# Antibody Fv design against the endonuclease VapC

The target was the tRNA(fMet)-specific endonuclease VapC from Planctomycetota: MNAIDTNILIYAVDTEEPEKSAKAIELLRRLSTEPVPLIVPWQVAVEFLACLRRWENAKRISRSQSQRYLAEFLMPMPIVHPSTKVLQASLELSSRHSLSHWDSLLLAACIEAGVQSLYSEDMSHGGTYDSVQIVNPFC

The starting Fv, numbered sequentially along each chain, was: VH: QITLKESGPTLVKPTQTLTLTCTFSGFLLSSWGVILSWIRQPPGKALEWLASINYNDKKYNNPSLKSRLTVTKDTSKNQVVLTMTNMDPVDTATYYCARFIVVGVIDLFDAIWGQGTLVTVSS VL: DIQMTQSPSSLSTSVGDRVTITCRASQDIGYYLAWYQQKPGKAPKLLIYAADNLESGVASRFSGSGSGTDFTFTISSLQPEDVATYFCQQYESSPFTFGQGTKLEIK

The predicted pose of the binder on its target:
């Protein structure tokens, strides 16, 4: 099972980062063709929505464009909800690996969902946290 | 590696029902943005979209043929099946299975076609 | 359904010449247009998507342009291996309809 981090979704819609946007879109295209399920952790979905709201409030995108990204890009994706066990598991991961609060929560949710590969810019490429391997698509 | 292969009869008689199977590998039919489609091409003529089934189980049938077409899936076998009733000599064509990925809002598009199978309808 | 009208229906020209094929949609499809090459007895091969994005592994002499209702496909310098039929396809909405095709030949 594959998962993607928030910056992948943000870059896919970021017209001000054309090079990273192209790489993020090509990754999504490739992951959609693989025989391995792609999921979006709930935390990633809500962080992306928060980014859309910030861009809309800053008038970087229109309300109409924000609604299209929500309805046609984010909502059709296979979003996975964590159980409450993720809360305790994140504390254990943070303690073992010196991870940030949000990274430990994301990883705990990925482990619970059975993710093998998490695509992320912000975590070390090739790093492994329990059964989850970090893959940086931009390096 | 992605493959799609059309299989079924190459000769049918008028009024018979055609059943074609698309067997695929290298992708999941449930993957986000995936559309599995049946498209035909009469000899020397344009491509015609027949039917499709999307990753979210939404189906489309060409309205001019709607009552004749059924598309179904078997995810355990990686198969999509087209059934077309009341065949006529004008239905003679090469029948293709094709996989599309479409998320237009981010300019994501892909298309991979099977090799096609010629179906001849004659008495 | 969105009708795609392609022009010309056939074209005969020389190696090295510039080739231009046009496609018109019956309604605004934005840039959701693909171009295909089909050689005899073969399935269509994707060349261009989103009106102007070249598919990976496709030669740089192929290009596309346009948006809305009017689209253009160009071969900058025709090669012998480019003899084929070329189709446009819209994917703005289902059904993803096709142009009638342009048969390209060498004089």
């Amino acid at each position: 099972m594959n998962a993607i981090d928030t910056n992948i979704l943000i870059y896919a819609v970021d017209t001000e980062e054309p090079e990273k946007s192209a790489k993020a879109i090509e990754l999504l295209r490739r992951l959609s063709t693989e025989p391995v399920p792609l999921i979006v952790p709930w935390q990633v979905a809500v962080e992306f929505l928060a980014c859309l709201r910030r861009w809309e409030n800053a008038k970087r995108i229109s309300r109409s464009q924000s609604q299209r990204y929500l309805a046609e890009f984010l909502m059709p994706m296979p979003i996975v909800h964590p159980s409450t066990k993720v809360l305790q598991a994140s504390l254990e991961l943070s303690s073992r690996h010196s991870l940030s609060h949000w990274d430990s929560l994301l990883l705990a949710a990925c482990i619970e969902a059975g993710v093998q590969s998490l695509y992320s810019e912000d975590m070390s490429h090739g790093g492994t946290y329990d059964s989850v391997q970090i893959v940086n698509p931009f390096c | 590696q992605i493959t799609l292969k059309e299989s079924g009869p190459t000769l049918v008689k008028p009024t018979q029902t055609l059943t074609l199977t698309c067997t695929f590998s290298g992708f999941l039919l449930s993957s986000w943005g995936v559309i599995l489609s049946w498209i035909r091409q009469p000899p020397g003529k344009a491509l015609e979209w027949l039917a499709s089934i999307n990753y979210n189980d939404k189906k489309y049938n060409n309205p001019s043929l709607k009552s004749r077409l059924t598309v179904t899936k078997d995810t355990s076998k990686n198969q999509v099946v087209l059934t077309m009733t009341n065949m006529d000599p004008v239905d003679t064509a090469t029948y293709y299975c094709a996989r599309f990925i479409v998320v237009g809002v981010i300019d994501l598009f892909d298309a991979i076609w099977g090799q096609g199978t010629l179906v001849t309808v004659s008495s | 359904d969105i009708q795609m009208t392609q022009s010309p229906s056939s074209l005969s020209t020389s190696v090295g010449d510039r080739v231009t094929i046009t496609c018109r949609a019956s309604q605004d499809i934005g840039y959701y247009l693909a171009w295909y090459q089909q050689k005899p007895g073969k399935a269509p091969k994707l060349l261009i998507y989103a009106a102007d994005n070249l598919e990976s592994g496709v030669a740089s002499r192929f290009s596309g342009s346009g948006s809305g209702t009017d689209f253009t496909f160009t071969i900058s310098s025709l090669q012998p291996e480019d003899v084929a039929t070329y189709f446009c396809q819209q994917y703005e909405s289902s059904p993803f309809t096709f142009g009638q095709g342009t048969k390209l030949e060498i004089k």

All structures and effects on binding here are computed predictions, presumably reasonable guesses but not measurements.

## CDR-H3 and the contacts around target R29

The first mutant was H:D107→E/L:E55→L (H: and L: mark the heavy and light chains; target residues have no prefix). H:D107 in CDR-H3 had grazed I25, and L:E55 in CDR-L2 had formed a salt bridge with R29. The modelled interface deteriorated relative to the starting design, which remained the reference, meaning the best design so far. No reliable pose emerged, possibly because R29 had lost an acidic partner.

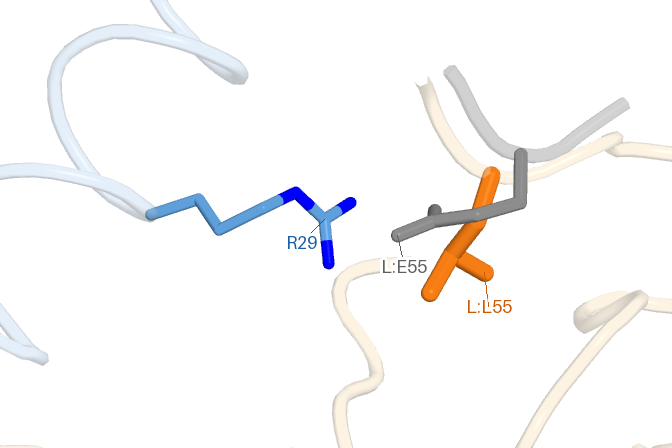
L:E55→L beside target R29, with the old side chain in gray, the new one in orange and the target in blue. Only one of the repeated predictions is pictured each time, with dashes for its possible hydrogen bonds; the text counts only contacts that most of the models share.

H:I106→Y/H:F109→E changed an isoleucine that lay against F73 and a phenylalanine that made a backbone hydrogen bond to R29. The modelled interface deteriorated sharply. The antibody could not be placed with confidence, so no contacts showed which mutation was responsible.

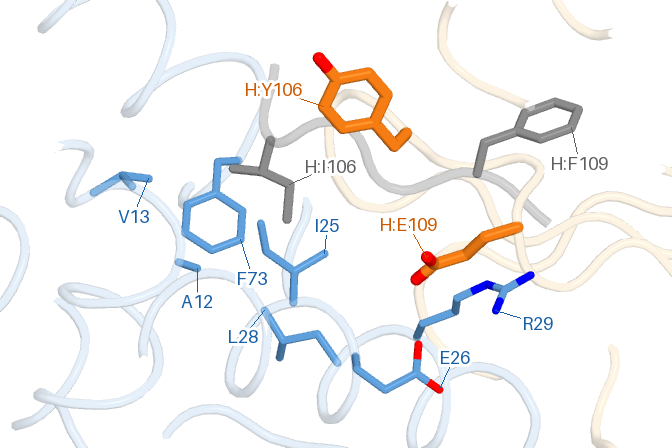
H:I106→Y/H:F109→E laid onto the reference pose, near target I25, L28, R29 and F73.

H:I106→F/H:F109→E altered the same partners of F73 and R29, with phenylalanine at H:106. Again the modelled interface deteriorated greatly, leaving no trustworthy pose. Omitting the tyrosine hydroxyl brought no rescue, which pointed to the ring's bulk, the glutamate or both.

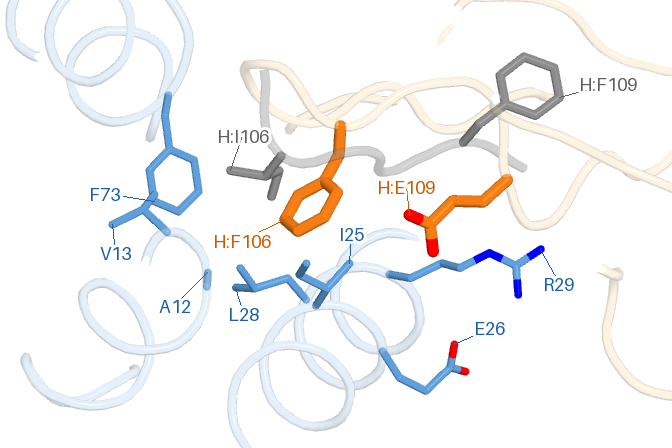
H:I106→F/H:F109→E laid onto the reference pose, near target I25, L28, R29 and F73.

H:D110→W replaced a CDR-H3 aspartate that both rested against R29 and formed a salt bridge with it. The modelled interface deteriorated. Tryptophan contacted R29 and T33, but the added surface apparently did not repay the lost charge pair.

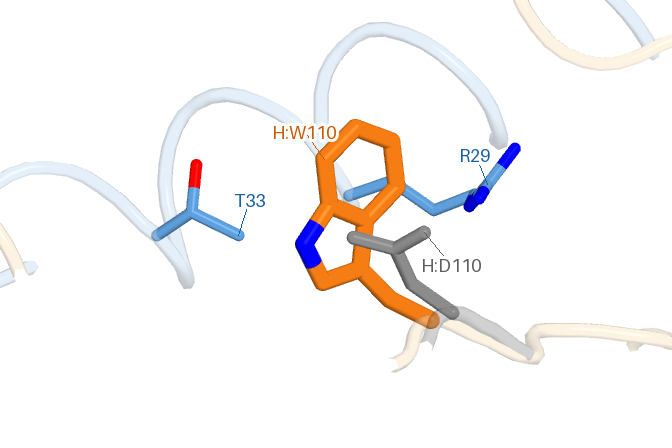
H:D110→W with target R29 and T33.

In H:V103→E/H:D110→G, the same bridging aspartate changed along with a valine that brushed E72 and F73. A large deterioration of the modelled interface followed, and the pose became uncertain. Glycine could not pair with R29 and may have loosened the loop, while the glutamate may have been repelled by E72.

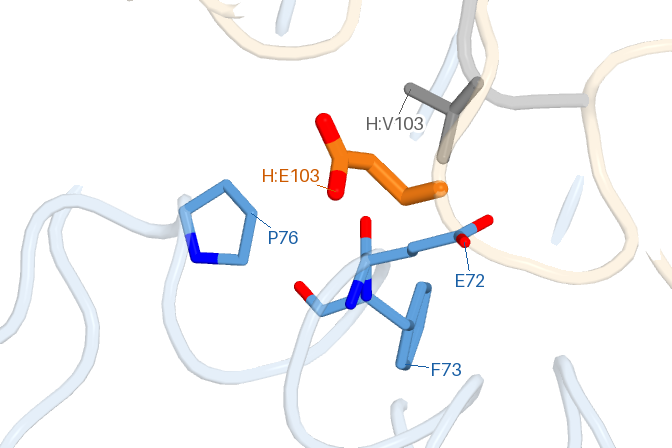
H:V103→E with target E72, F73 and P76.

## The helical surfaces at target S32 and F73

H:V34→R/H:I101→L changed a CDR-H1 valine at the edge of S32 and a CDR-H3 isoleucine seated on S32 and T33. The modelled interface held about level, and neither mutation was kept. The arginine lay against S32 and hydrogen-bonded to its backbone, and H:W32 added packing there. However, the leucine only skimmed R29 and S32, and H:L28 lost P35, so gains and losses may have cancelled.

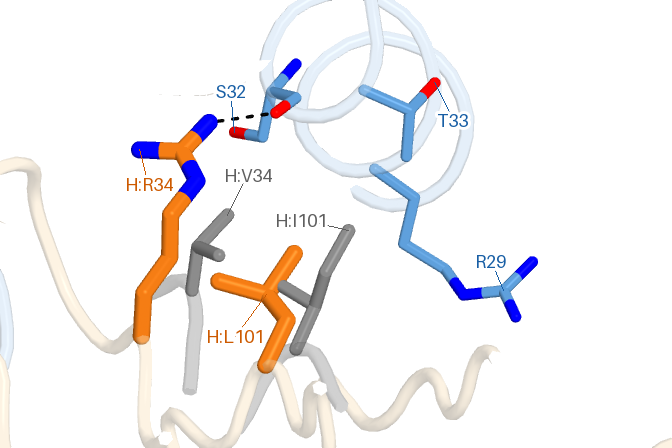
H:V34→R/H:I101→L with target R29, S32 and T33.

H:I106→Y, on its own, replaced the isoleucine against F73. The modelled interface deteriorated severely, with no dependable pose. Tyrosine alone could therefore account for the earlier result with H:F109→E. This hydrophobic site probably had room for a branched aliphatic side chain but not an aromatic ring.

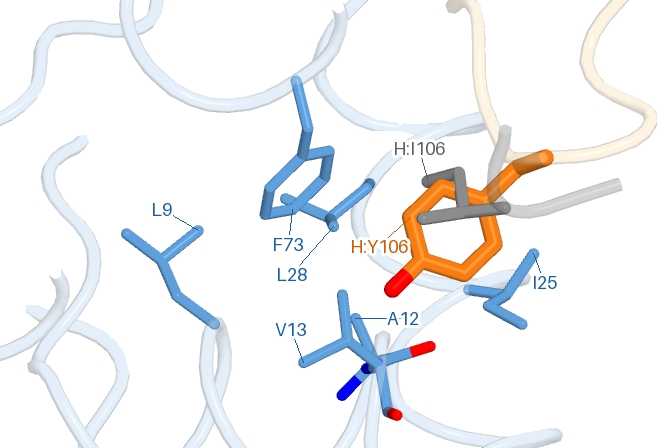
H:I106→Y among target L9, A12, V13, I25, L28 and F73.

H:I101→L/H:V105→I involved the isoleucine on S32 and T33 and a CDR-H3 valine nestled among R68, Y69, E72 and F73. The modelled interface improved, and this mutant became the reference. H:L101 now rested on R29 and S32, H:I105 kept the valine's partners, and H:I106 gained I25. The extra carbon at H:105 may have filled its site better, although the mutations were not separated.

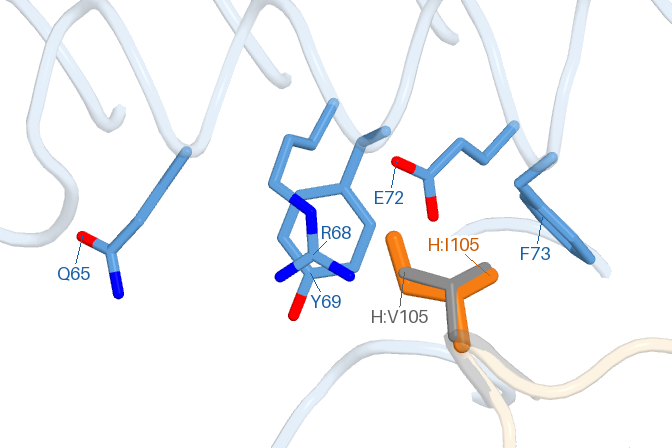
H:V105→I with target R68, Y69, E72 and F73.

H:R99→Q/H:F109→Q replaced a CDR-H3 arginine in faint contact with S32 and T33, and the phenylalanine with the backbone bond to R29. The modelled interface deteriorated markedly, and no convincing pose was found. A backbone bond needs no particular side chain, so either original residue may instead have supported the loop's shape.

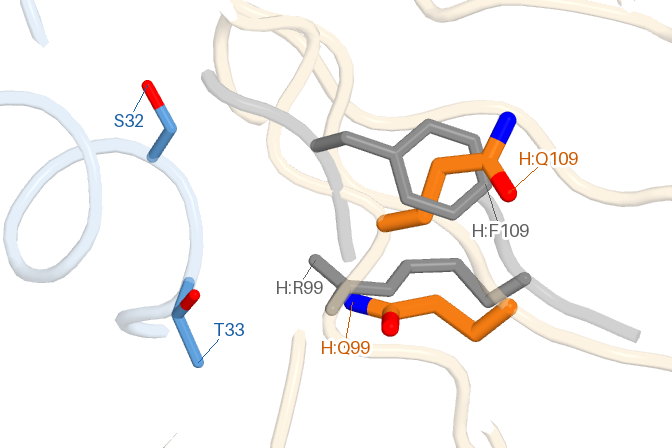
H:R99→Q/H:F109→Q laid onto the reference pose, near target S32 and T33.

H:I105→F/H:F109→L put a ring where isoleucine met R68, Y69, E72 and F73, and removed one from the residue bonded to R29. The result was a steep deterioration of the modelled interface, without a settled pose. Crowding at H:105 and lost loop support at H:109 were both plausible.

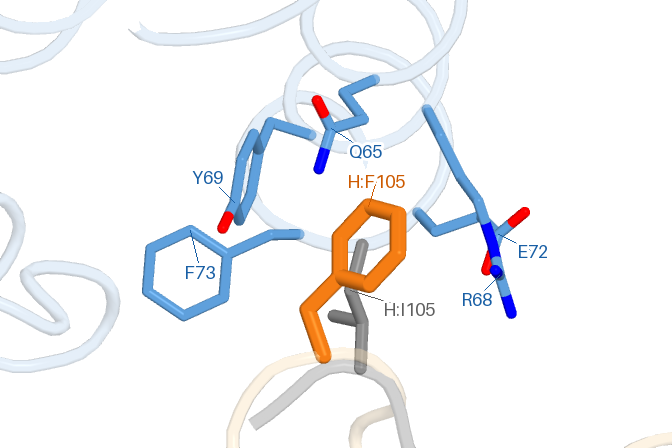
H:I105→F with target R68, Y69, E72 and F73.

H:S31→A/H:I105→V trimmed a CDR-H1 serine lying on S32 and the isoleucine on R68, Y69, E72 and F73. The modelled interface deteriorated. Alanine scarcely reached S32 and H:L28 lost V36, while valine retained the same neighbours. Looser packing at either shortened side chain may have been the cause.

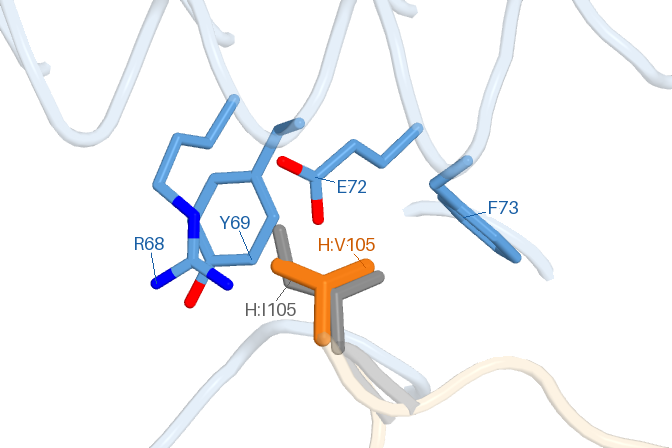
H:I105→V with target R68, Y69, E72 and F73.

## CDR-H2 and the loop at target P76

H:Y55→V/H:L108→W changed a CDR-H2 tyrosine against P76 and a CDR-H3 leucine against R29. The modelled interface deteriorated badly, and the pose shifted. Valine still met P76, but tryptophan found no lasting contact. H:W32 gained packing on S32 and L38, and H:V103 on I25, whereas H:I2 lost T33 and H:L28 lost P35 and V36. The tryptophan may have been too large for the leucine's place.

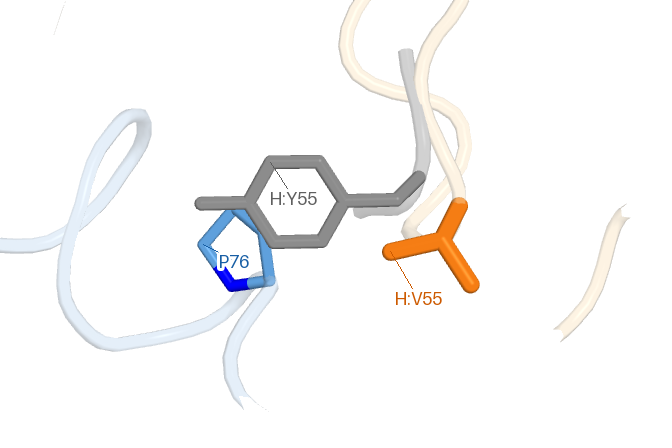
H:Y55→V beside target P76, with the reference binder laid onto the new pose.

H:N56→Q/L:S94→Y altered residues in CDR-H2 and CDR-L3, neither in steady contact with the target. The modelled interface improved, and both mutations entered the reference. The longer glutamine just reached P76, the tyrosine made no consistent contact, and H:W32 lost its packing on P76. These contacts did not explain the gain.

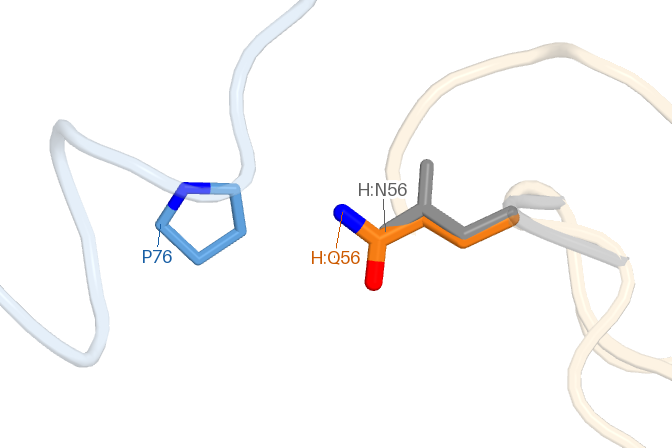
H:N56→Q beside target P76.

H:N54→Y/H:I105→V enlarged a CDR-H2 residue with no regular target partner and shortened the isoleucine on R68, Y69, E72 and F73. Here the modelled interface deteriorated heavily. Tyrosine found no stable partner, and valine lost F73. Packing also disappeared between H:S31 and S32, H:W32 and P78, and H:L108 and L28, suggesting that one or both mutations had unsettled neighbouring loops.

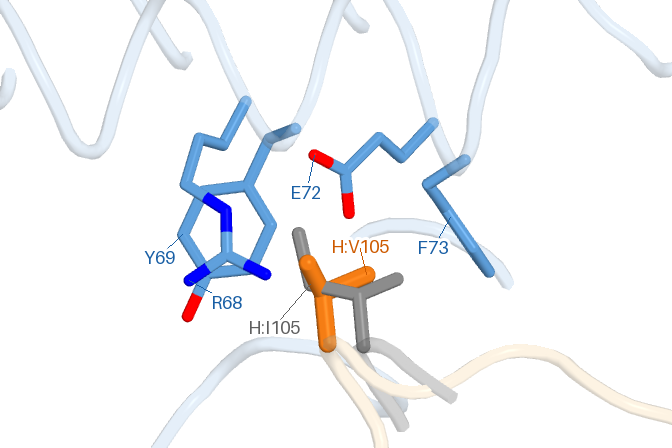
H:I105→V with target R68, Y69, E72 and F73.

## The light chain, the target P35 loop and R29

L:Y31→N replaced a CDR-L1 tyrosine that had no persistent contact with the target. The modelled interface improved, making this mutant the reference. Asparagine made no steady contact either, so the benefit was presumably indirect.

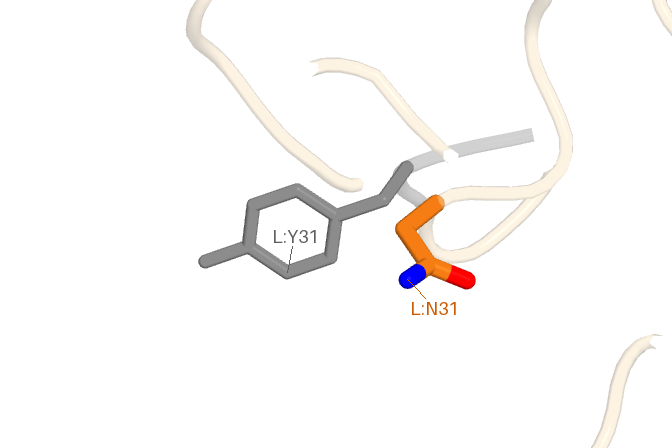
L:Y31→N, with no target residue close enough to draw.

H:L28→F/L:Y49→D changed a CDR-H1 leucine lying along P35, V36 and P37 and a framework tyrosine hydrogen-bonded to R29. The modelled interface deteriorated sharply. Phenylalanine kept the leucine's partners, but aspartate hardly touched R29, and H:S31 lost S32. The aspartate may have been too short despite its favorable charge, though the larger ring at H:28 could also have contributed.

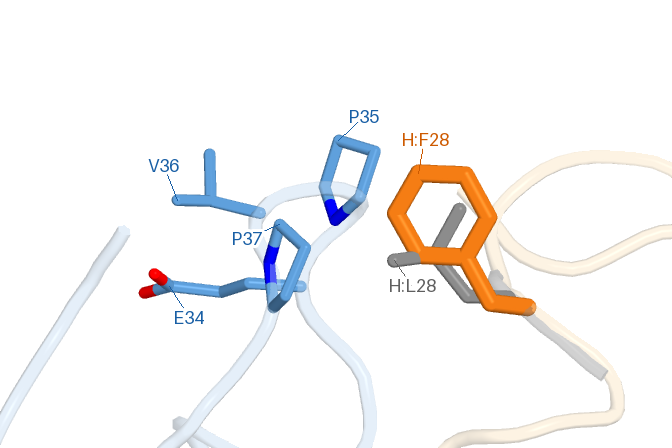
H:L28→F with target E34, P35, V36 and P37.

H:D110→K reversed the charge of the aspartate bridged to R29. The modelled interface deteriorated greatly. Lysine lay against R29, bringing like charges together. L:Y49 gained packing on R29, but H:W32 lost its backbone bond to S32 and H:I105 lost F73. Repulsion on top of the missing salt bridge probably explained why lysine fared worse than tryptophan.

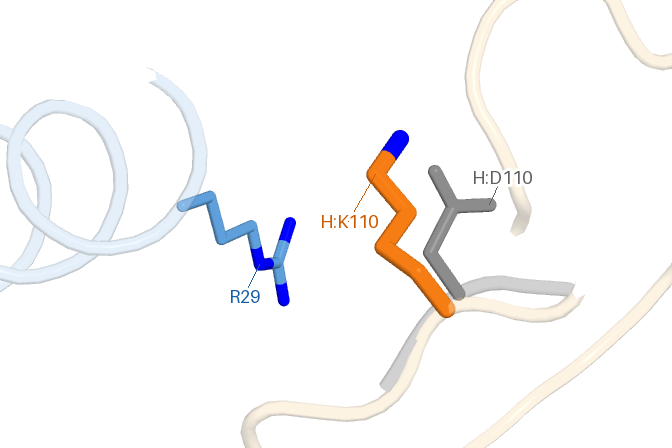
H:D110→K beside target R29.

## The interface as a whole

The best design carried H:N56→Q/H:I101→L/H:V105→I/L:Y31→N/L:S94→Y. Its modelled interface was confidently predicted and had improved greatly over the start. Its sequence was: VH: QITLKESGPTLVKPTQTLTLTCTFSGFLLSSWGVILSWIRQPPGKALEWLASINYQDKKYNNPSLKSRLTVTKDTSKNQVVLTMTNMDPVDTATYYCARFLVVGIIDLFDAIWGQGTLVTVSS VL: DIQMTQSPSSLSTSVGDRVTITCRASQDIGNYLAWYQQKPGKAPKLLIYAADNLESGVASRFSGSGSGTDFTFTISSLQPEDVATYFCQQYESYPFTFGQGTKLEIK

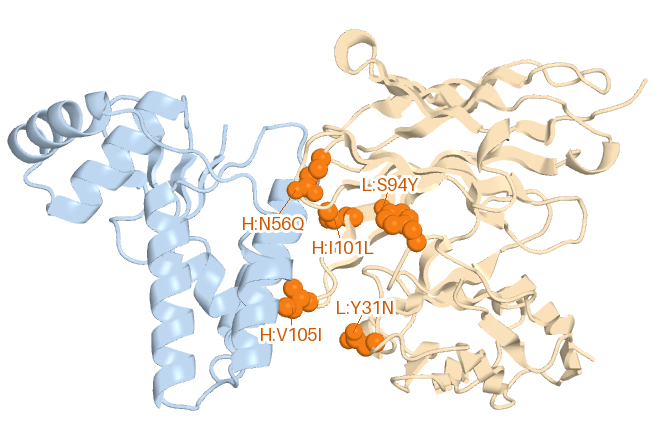
The final complex, with the target in pale blue, the binder in pale orange and side chains that differ from the start as orange spheres.

The predictions favor an aliphatic CDR-H3 against the target's helices: isoleucine at H:105 for R68, Y69, E72 and F73, isoleucine at H:106 for I25 and F73, leucine at H:108 for I25, L28 and R29, and leucine at H:101 for R29 and S32. They also favor polar partners around R29, most clearly an acid at H:110, alongside hydrogen bonds from L:Y49 and the H:F109 backbone.

Around this core, the best model kept the large aromatic H:W32 on L28, F73, M77 and P78, H:L28 along P35 to P37, H:S31 on S32 and H:I2 on T33. H:Y55 hydrogen-bonded to the P76 backbone, and L:Y32 to R68. Asparagine was favored over tyrosine at L:31 despite making no steady contact.

The predictions argue most directly against tyrosine at H:106 and against giving up the acid at H:110, especially for a positive charge. On the weaker evidence of paired mutations, they also disfavor rings at H:105 or H:108, valine at H:105, aspartate at L:49 and replacement of H:F109.